A binder for this site on the YokE-like PH domain-containing protein from Eubacteriales faced a mixed chemical problem. The strands and loops displayed aromatic and aliphatic side chains alongside polar backbone groups and basic residues, so covering the greasy surface also meant compensating polar groups for the water they lost.

Target sequence: MALQYNLERGGATMADIQLEPGEALIGQGMMAYWEPVLGSSCNVWRGTIFVTNKRVCFRISWTSHMEFELKLSEIRGFTVGKHLFATKVTIHSKSEEKFTVTGFPVKKLQGWLVQMGIQKI

Starting minibinder, 63 residues: QSEDGYFKYDNPFLQKLQQILTIIVFAIGEYLEDKGIEDVEEIVKKLFEIEDKILKKLAKLLQ

This is the structural model for those sequences.
Amino acid sequence: MALQYNLERGGATMADIQLEPGEALIGQGMMAYWEPVLGSSCNVWRGTIFVTNKRVCFRISWTSHMEFELKLSEIRGFTVGKHLFATKVTIHSKSEEKFTVTGFPVKKLQGWLVQMGIQKI
Amino acid sequence: QSEDGYFKYDNPFLQKLQQILTIIVFAIGEYLEDKGIEDVEEIVKKLFEIEDKILKKLAKLLQ
Repeated sequence: MALQYNLERGGATMADIQLEPGEALIGQGMMAYWEPVLGSSCNVWRGTIFVTNKRVCFRISWTSHMEFELKLSEIRGFTVGKHLFATKVTIHSKSEEKFTVTGFPVKKLQGWLVQMGIQKI
Repeated sequence: QSEDGYFKYDNPFLQKLQQILTIIVFAIGEYLEDKGIEDVEEIVKKLFEIEDKILKKLAKLLQ
């Protein structure tokens, strides 16, 4: 509790993310994460993506842990695509992992990523 | 949530329908955001409530 450094910034009550010392929240938004599984389907998880000055992470709405979390230094870039009428963003790690999200703040997400030095590729 | 919170439906039709409906809801949200509508998140939450009701009813019918 006493280490909730984001409490004074108006966005401090963004439940379920605990910022590290020196970490600032750049943006967050409601999105869905499309997790690939064996057998040709995806799990679709509704939750929140967070972009900070240290990491990009996604938390499923009803959990207390991050479904994925990437330090900014681990991210190679992002690509933008469409699935039907919805824009999707795929974050590519330097280890060639891919994390695909859709959501209504998808243009803001791209801006937050660029703001933190993560390039569209 | 339950242990099966990773995917709610084993039925492939319901899985695909959920994916399609989710894309539609976020496309609607994206459109509303582009138009400068306030409270898009609240609207999207209500659309997801409708989606969930539809999927639950279909799951009962397909049992």

All structures and binding outcomes described here were computed, and none was measured. Each step made one replacement in the template, meaning the best design up to that point.

## Step 1: Glu30→Asp

Glu30, in the binder's first helix, hydrogen-bonded to the backbone and side chain of target Thr87 and rested against Val106. For Glu30→Asp, the model expected binding to fall. Aspartate kept only the backbone bond, the pose shifted, and binder Gln19 lost its hold on target Trp34 and Cys42. The shorter side chain probably could not reach all of glutamate's partners. The template kept Glu30.

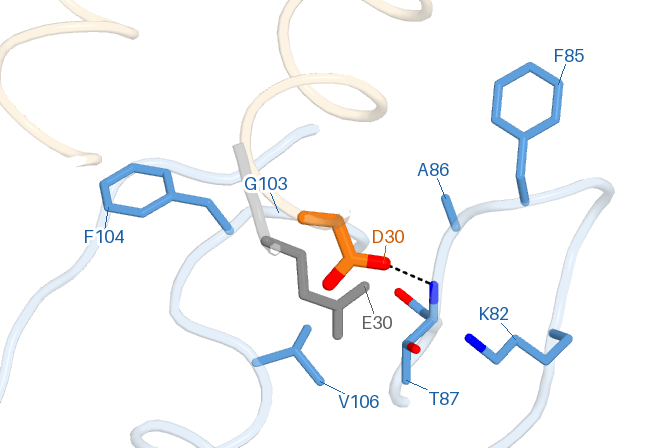
Glu30→Asp near target Thr87 and Val106, with the old side chain gray, the new one orange and target residues blue. Throughout, dashed lines are the polar contacts of just the one model drawn; the discussion ignores those that don't recur across predictions.

## Step 2: Tyr6→Phe

Tyr6, in a binder loop, lay against target Trp45. Tyr6→Phe appeared inconsequential for predicted binding and was not adopted. Phenylalanine met the same tryptophan, suggesting that the ring supplied this contact and the hydroxyl added little in this template.

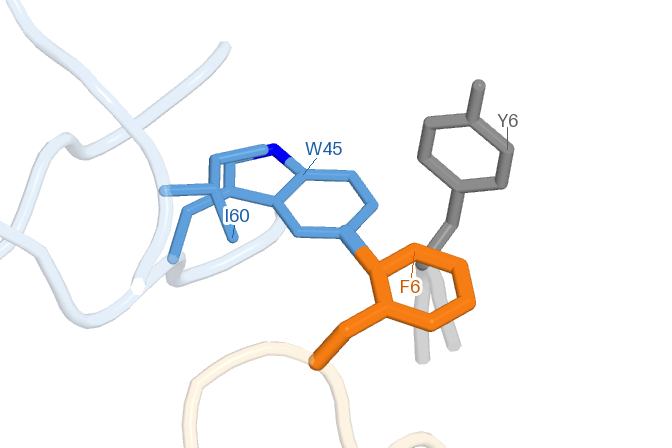
Tyr6→Phe beside target Trp45 and Ile60, with the old binder laid onto the new pose.

## Step 3: Phe7→Tyr

The neighboring loop residue, Phe7, only grazed target Asn43 and Trp45. The computed bottom line on Phe7→Tyr was that binding was essentially unaffected. Tyrosine made no lasting contact, and there was probably little to lose at so peripheral a position. Phe7 stayed.

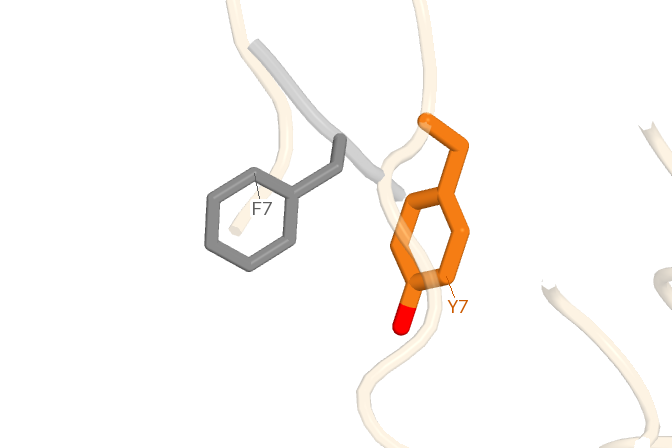
Phe7→Tyr, with the old binder laid onto the new pose and no target residue near enough to draw.

## Step 4: Glu30→Ala

This replacement cut away the carboxylate that bonded to target Thr87, along with most of the side chain that met Val106. With Glu30→Ala installed, the design was predicted to be an inferior binder and was set aside. Alanine merely brushed target Phe104. A methyl group cannot accept hydrogen bonds, which likely explained the loss.

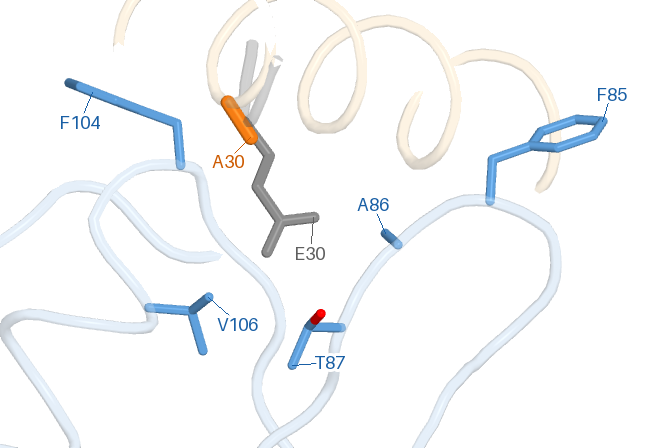
Glu30→Ala among target Thr87, Phe104 and Val106.

## Step 5: Phe26→Met

Phe26, in the first helix, covered a target patch formed by Met30, Met31, Ala32, Thr102, Gly103 and Phe104. Following Phe26→Met, modelled affinity increased over the template, and the replacement was carried forward.

Methionine retained target Met31, Ala32, Thr102 and Gly103 in a shifted pose. Elsewhere, binder Gln18 reached target Val44, binder Glu30 settled against target Thr87, and binder Glu51 formed a salt bridge with target Arg46. Exchanging a rigid ring for a flexible hydrophobic chain may have let the rest of the binder seat better.

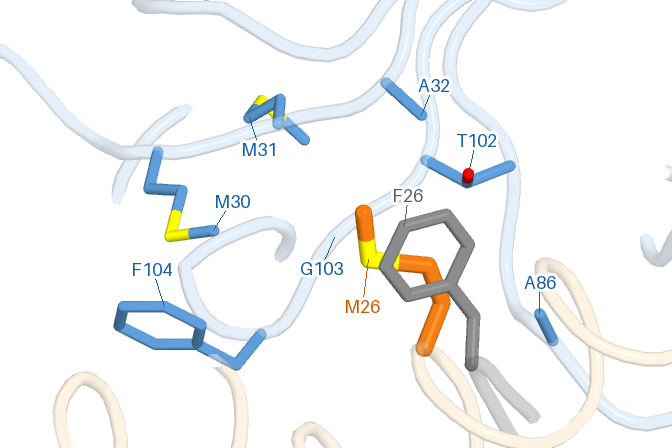
Phe26→Met with target Met30, Met31, Ala32, Thr102, Gly103 and Phe104.

## Step 6: Gly29→Lys

Gly29, in the first helix, had only glancing contact with target Phe104. Gly29→Lys was modelled as a probable impairment, and a large one, so glycine stayed. The variant could not be placed reliably on the target, leaving its contacts unknown. Plausibly, the helix ran too close to the surface here to admit a long, charged side chain.

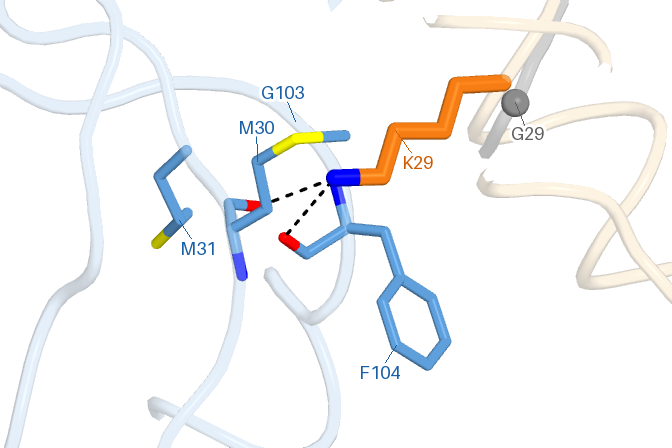
Gly29→Lys near target Met30, Met31, Gly103 and Phe104.

## Step 7: Asp52→Trp

Asp52, in the binder's second helix, formed a salt bridge with target Arg46. For Asp52→Trp, binding was expected to fall, and the template was unchanged. Tryptophan found no stable partner. Although an indole can stack against arginine, here it seemed to remove a charge pair and supply nothing in return.

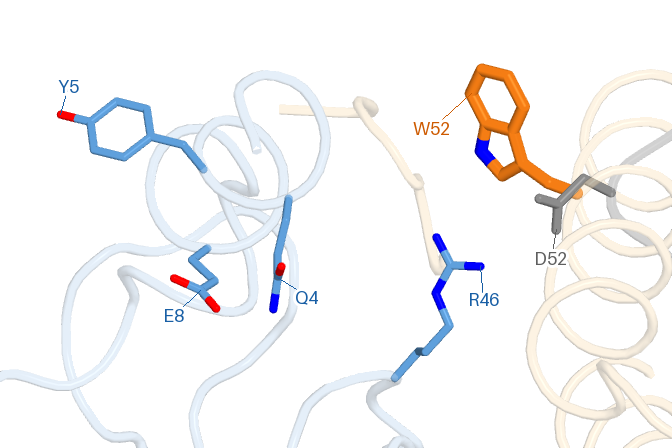
Asp52→Trp near target Gln4, Tyr5, Glu8 and Arg46.

## Step 8: Lys56→Arg

Farther along the second helix, Lys56 touched target Met1. Lys56→Arg appeared to matter little to computed binding and was not kept. Arginine preserved the positive charge but had no persistent contact, suggesting that the touch on the target's amino terminus contributed little.

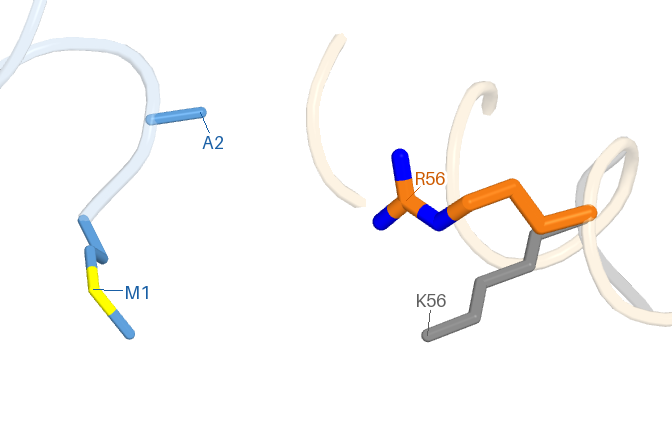
Lys56→Arg beside target Met1 and Ala2.

## Step 9: Glu51→Arg

Glu51, in the second helix, shared target Arg46 with binder Asp52. The bottom line on Glu51→Arg was poorer predicted binding, so glutamate remained. Arginine did not engage the target, the Asp52 salt bridge also disappeared, and binder Gln18 left target Val44. Reversing the charge probably repelled Arg46 and disturbed the neighboring pair.

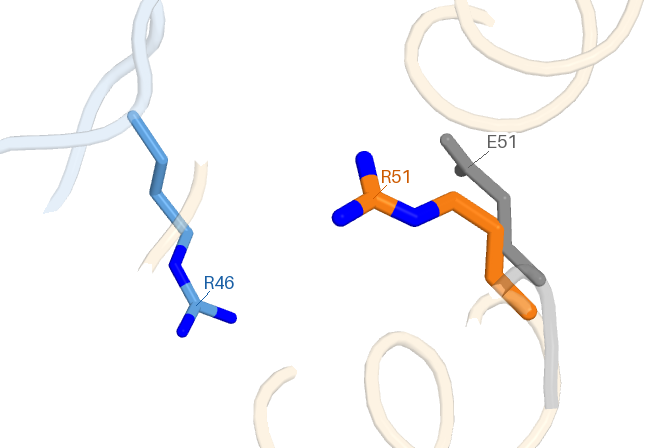
Glu51→Arg with target Arg46.

## Step 10: Glu49→Gln

Glu49, also in the second helix, had no regular partner on the target. With Glu49→Gln installed, the design was expected to be a roughly equivalent binder, and the template stood. Glutamine likewise stayed clear of the interface. Unlike the nearby acids paired with target Arg46, this charge seemed dispensable.

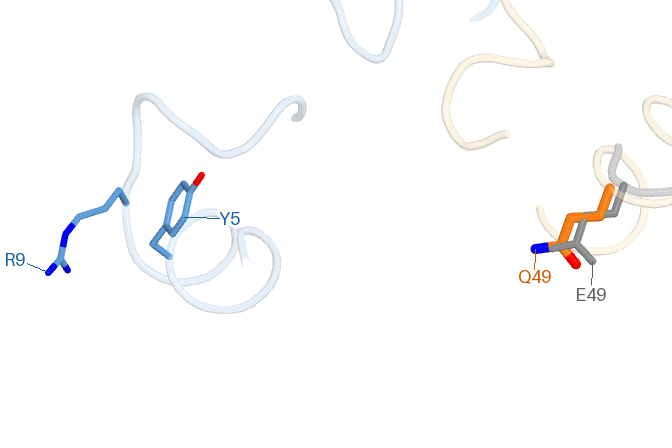
Glu49→Gln near target Tyr5 and Arg9.

## Step 11: Ile20→Lys

Ile20, in the first helix, made no sustained target contact. Following Ile20→Lys, predicted affinity increased, and this variant became the template.

Lysine lay against target Leu84, probably using its methylene chain while leaving the amine in water. The pose shifted, bringing binder Gln19 and Ile23 onto target Val44 and binder Met26 onto target Met30. In exchange, binder Gln18, Gln19 and Met26 released target Val44, Trp34 and Thr102, respectively. The gain could have come from the new contact, the reseating or both.

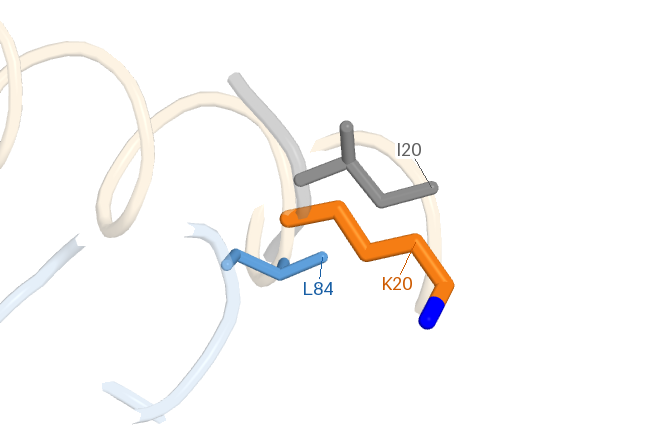
Ile20→Lys beside target Leu84.

## Step 12: Glu30→Trp

In this template, Glu30 still hydrogen-bonded to target Thr87 and nestled against both it and Val106. Glu30→Trp was computed to be a probable and severe impairment, and was discarded. The indole leaned on target Ala86 and Phe104, but the Thr87 bonds vanished. In the shifted pose, binder Gln19 also lost target Cys42 and Val44, and binder Ile23 lost target His83. Bulk apparently could not substitute for a well-placed carboxylate.

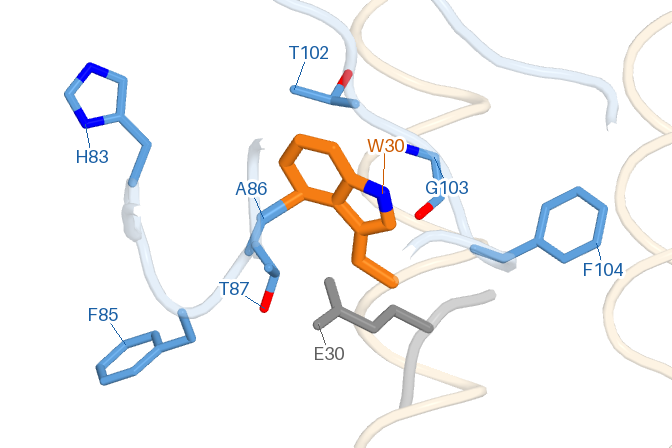
Glu30→Trp among target Ala86, Thr87 and Phe104.

## Step 13: Glu51→Pro

Binder Glu51 remained paired with target Arg46. For Glu51→Pro, the model expected weaker binding, and the template kept glutamate. Proline had no consistent target contact, while packing elsewhere was reshuffled around target Val44, Trp34 and Met30. As with arginine at this position, the missing salt bridge was a likely cause. Proline, which lacks a backbone amide hydrogen, may also have strained the helix.

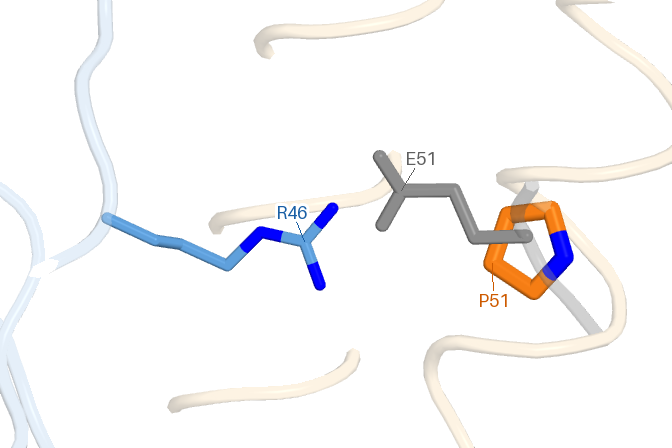
Glu51→Pro near target Arg46.

## Step 14: Gln19→Asn

Gln19, in the first helix, hydrogen-bonded to target Asn43 and the Cys42 backbone, and lay along target Asn43 and Val44. Gln19→Asn appeared beneficial to modelled binding and joined the template.

Asparagine preserved the packing and bonded to the backbones of target Cys42 and Val44, while binder Gln15 gained contact with target Asn43. Being shorter by a methylene, the side chain probably aligned its amide better with the target backbone and had less flexibility to surrender.

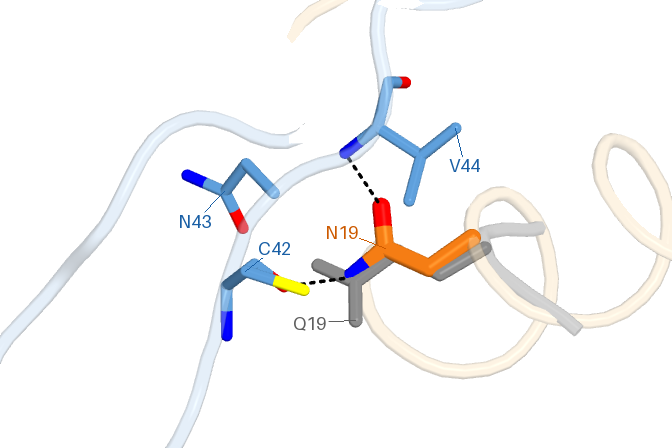
Gln19→Asn alongside target Cys42, Asn43 and Val44.

## Step 15: Ala27→Tyr

Ala27, in the first helix, tucked against target Phe85 and Ala86. The predicted bottom line on Ala27→Tyr was poorer binding, so alanine was retained. Tyrosine touched the same residues and binder Met26 gained contact with target Ala32, but binder Lys20 and Glu41 parted from target Leu84 and Met30, respectively. The larger ring may have wedged apart a close-fitting interface.

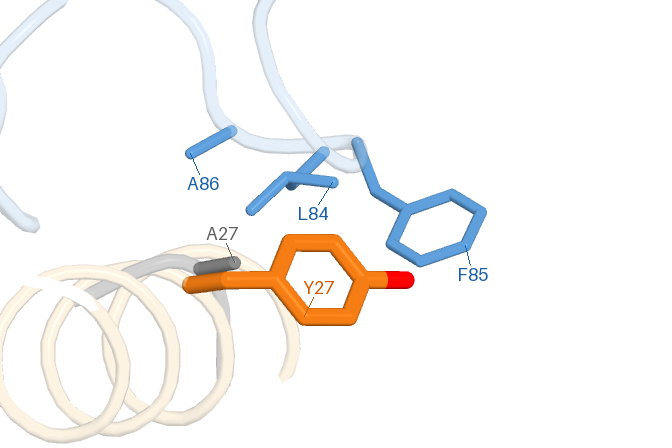
Ala27→Tyr beside target Leu84, Phe85 and Ala86.

## Step 16: Tyr9→Pro

Tyr9, in the loop ahead of the first helix, had no settled contact with the target. With Tyr9→Pro installed, the design was predicted to be a superior binder and became the template.

Proline rested on target Trp45, and binder Tyr6 gained a hydrogen bond to the target's Arg46 backbone and contacts with Ser61 and Trp62. Binder Asp4 and Lys8 left target Trp62 and Trp45, respectively, and binder Glu33 lost its salt bridge to target Lys108. Proline's restricted backbone may have held the loop in a shape better suited to this aromatic surface.

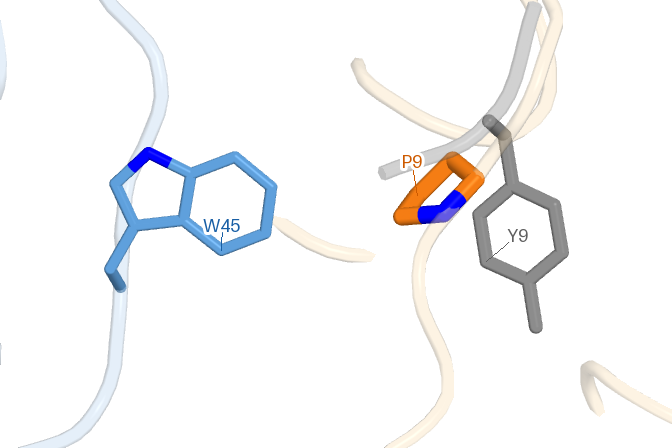
Tyr9→Pro next to target Trp45.

## Step 17: Asp52→Asn

Binder Asp52 still formed its salt bridge with target Arg46. Following Asp52→Asn, computed affinity decreased relative to the template, which kept aspartate. Asparagine only skimmed Arg46, while binder Glu33 traded contact with target Phe104 for a salt bridge to Lys108. Since asparagine is nearly the same size as aspartate, the lost charge was the likely cause, consistent with the tryptophan result.

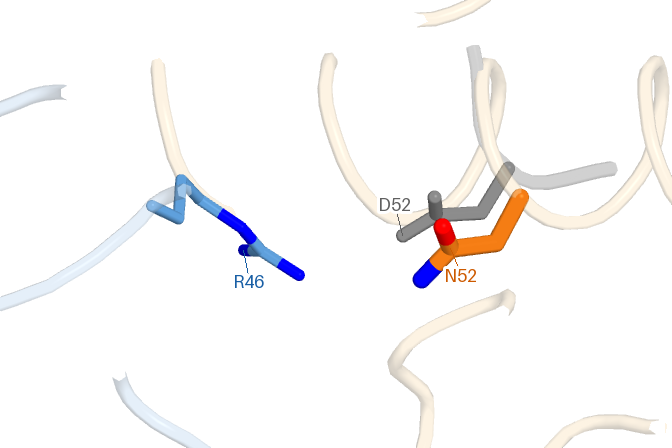
Asp52→Asn beside target Arg46.

## Step 18: Asn19→Thr

Binder Asn19 bridged the backbones of target Cys42 and Val44 and lay against Asn43 and Val44. The prediction for Asn19→Thr was a probable impairment, and asparagine stayed. Threonine kept only the bond and packing to target Val44. Its short, branched side chain probably could not span the stretch that either amide had reached.

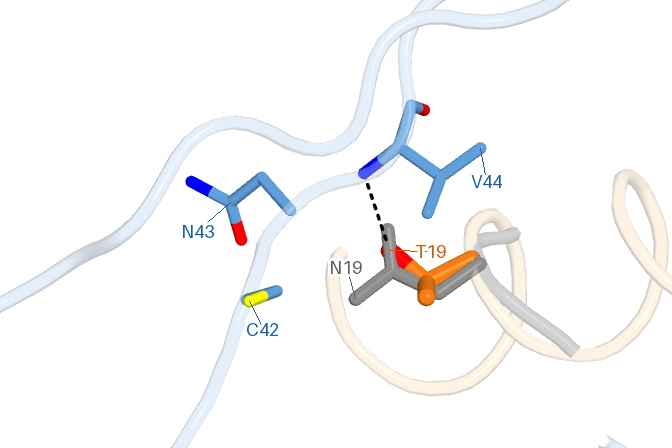
Asn19→Thr alongside target Cys42, Asn43 and Val44.

## The resulting design

The best design overall was the template from step 16, carrying Tyr9→Pro, Gln19→Asn, Ile20→Lys and Phe26→Met. It was predicted to bind far better than the start, and its interface was modelled with confidence.

Final sequence: QSEDGYFKPDNPFLQKLQNKLTIIVMAIGEYLEDKGIEDVEEIVKKLFEIEDKILKKLAKLLQ

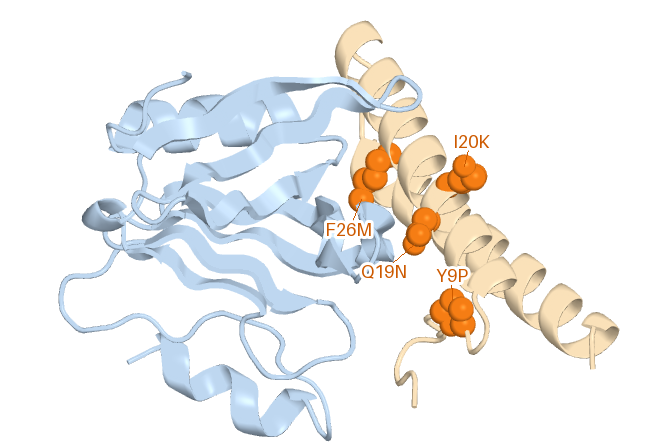
The whole final complex, with the target pale blue, the binder pale orange and side chains that differ from the start as orange spheres.

## What the predictions favored

Along the binder's first helix, the predictions favored a hydrophobic center between polar anchors of the proper length. Asn19 matched the backbone of target Cys42 and Val44, and Glu30 held target Thr87, where aspartate, alanine and especially tryptophan fared worse. Between them, binder Ile23 met target Trp34, Val44, His83 and Leu84, and flexible methionine was preferred to phenylalanine at position 26. Lysine was preferred to isoleucine at position 20, although its contact with target Leu84 did not persist in the final model.

The second helix covered target Phe104 and Met30 and was best with acids at positions 51 and 52 near target Arg46, though only Asp52 retained its salt bridge in the final model. In the loop, the predictions favored Pro9 against target Trp45, with an aromatic residue at position 6.

The changes to avoid were removing or reversing those acidic charges, putting proline at helical position 51, giving up the amide at position 19, and adding bulk at Ala27 or Gly29, where small residues seemed to let the helix lie close to the target.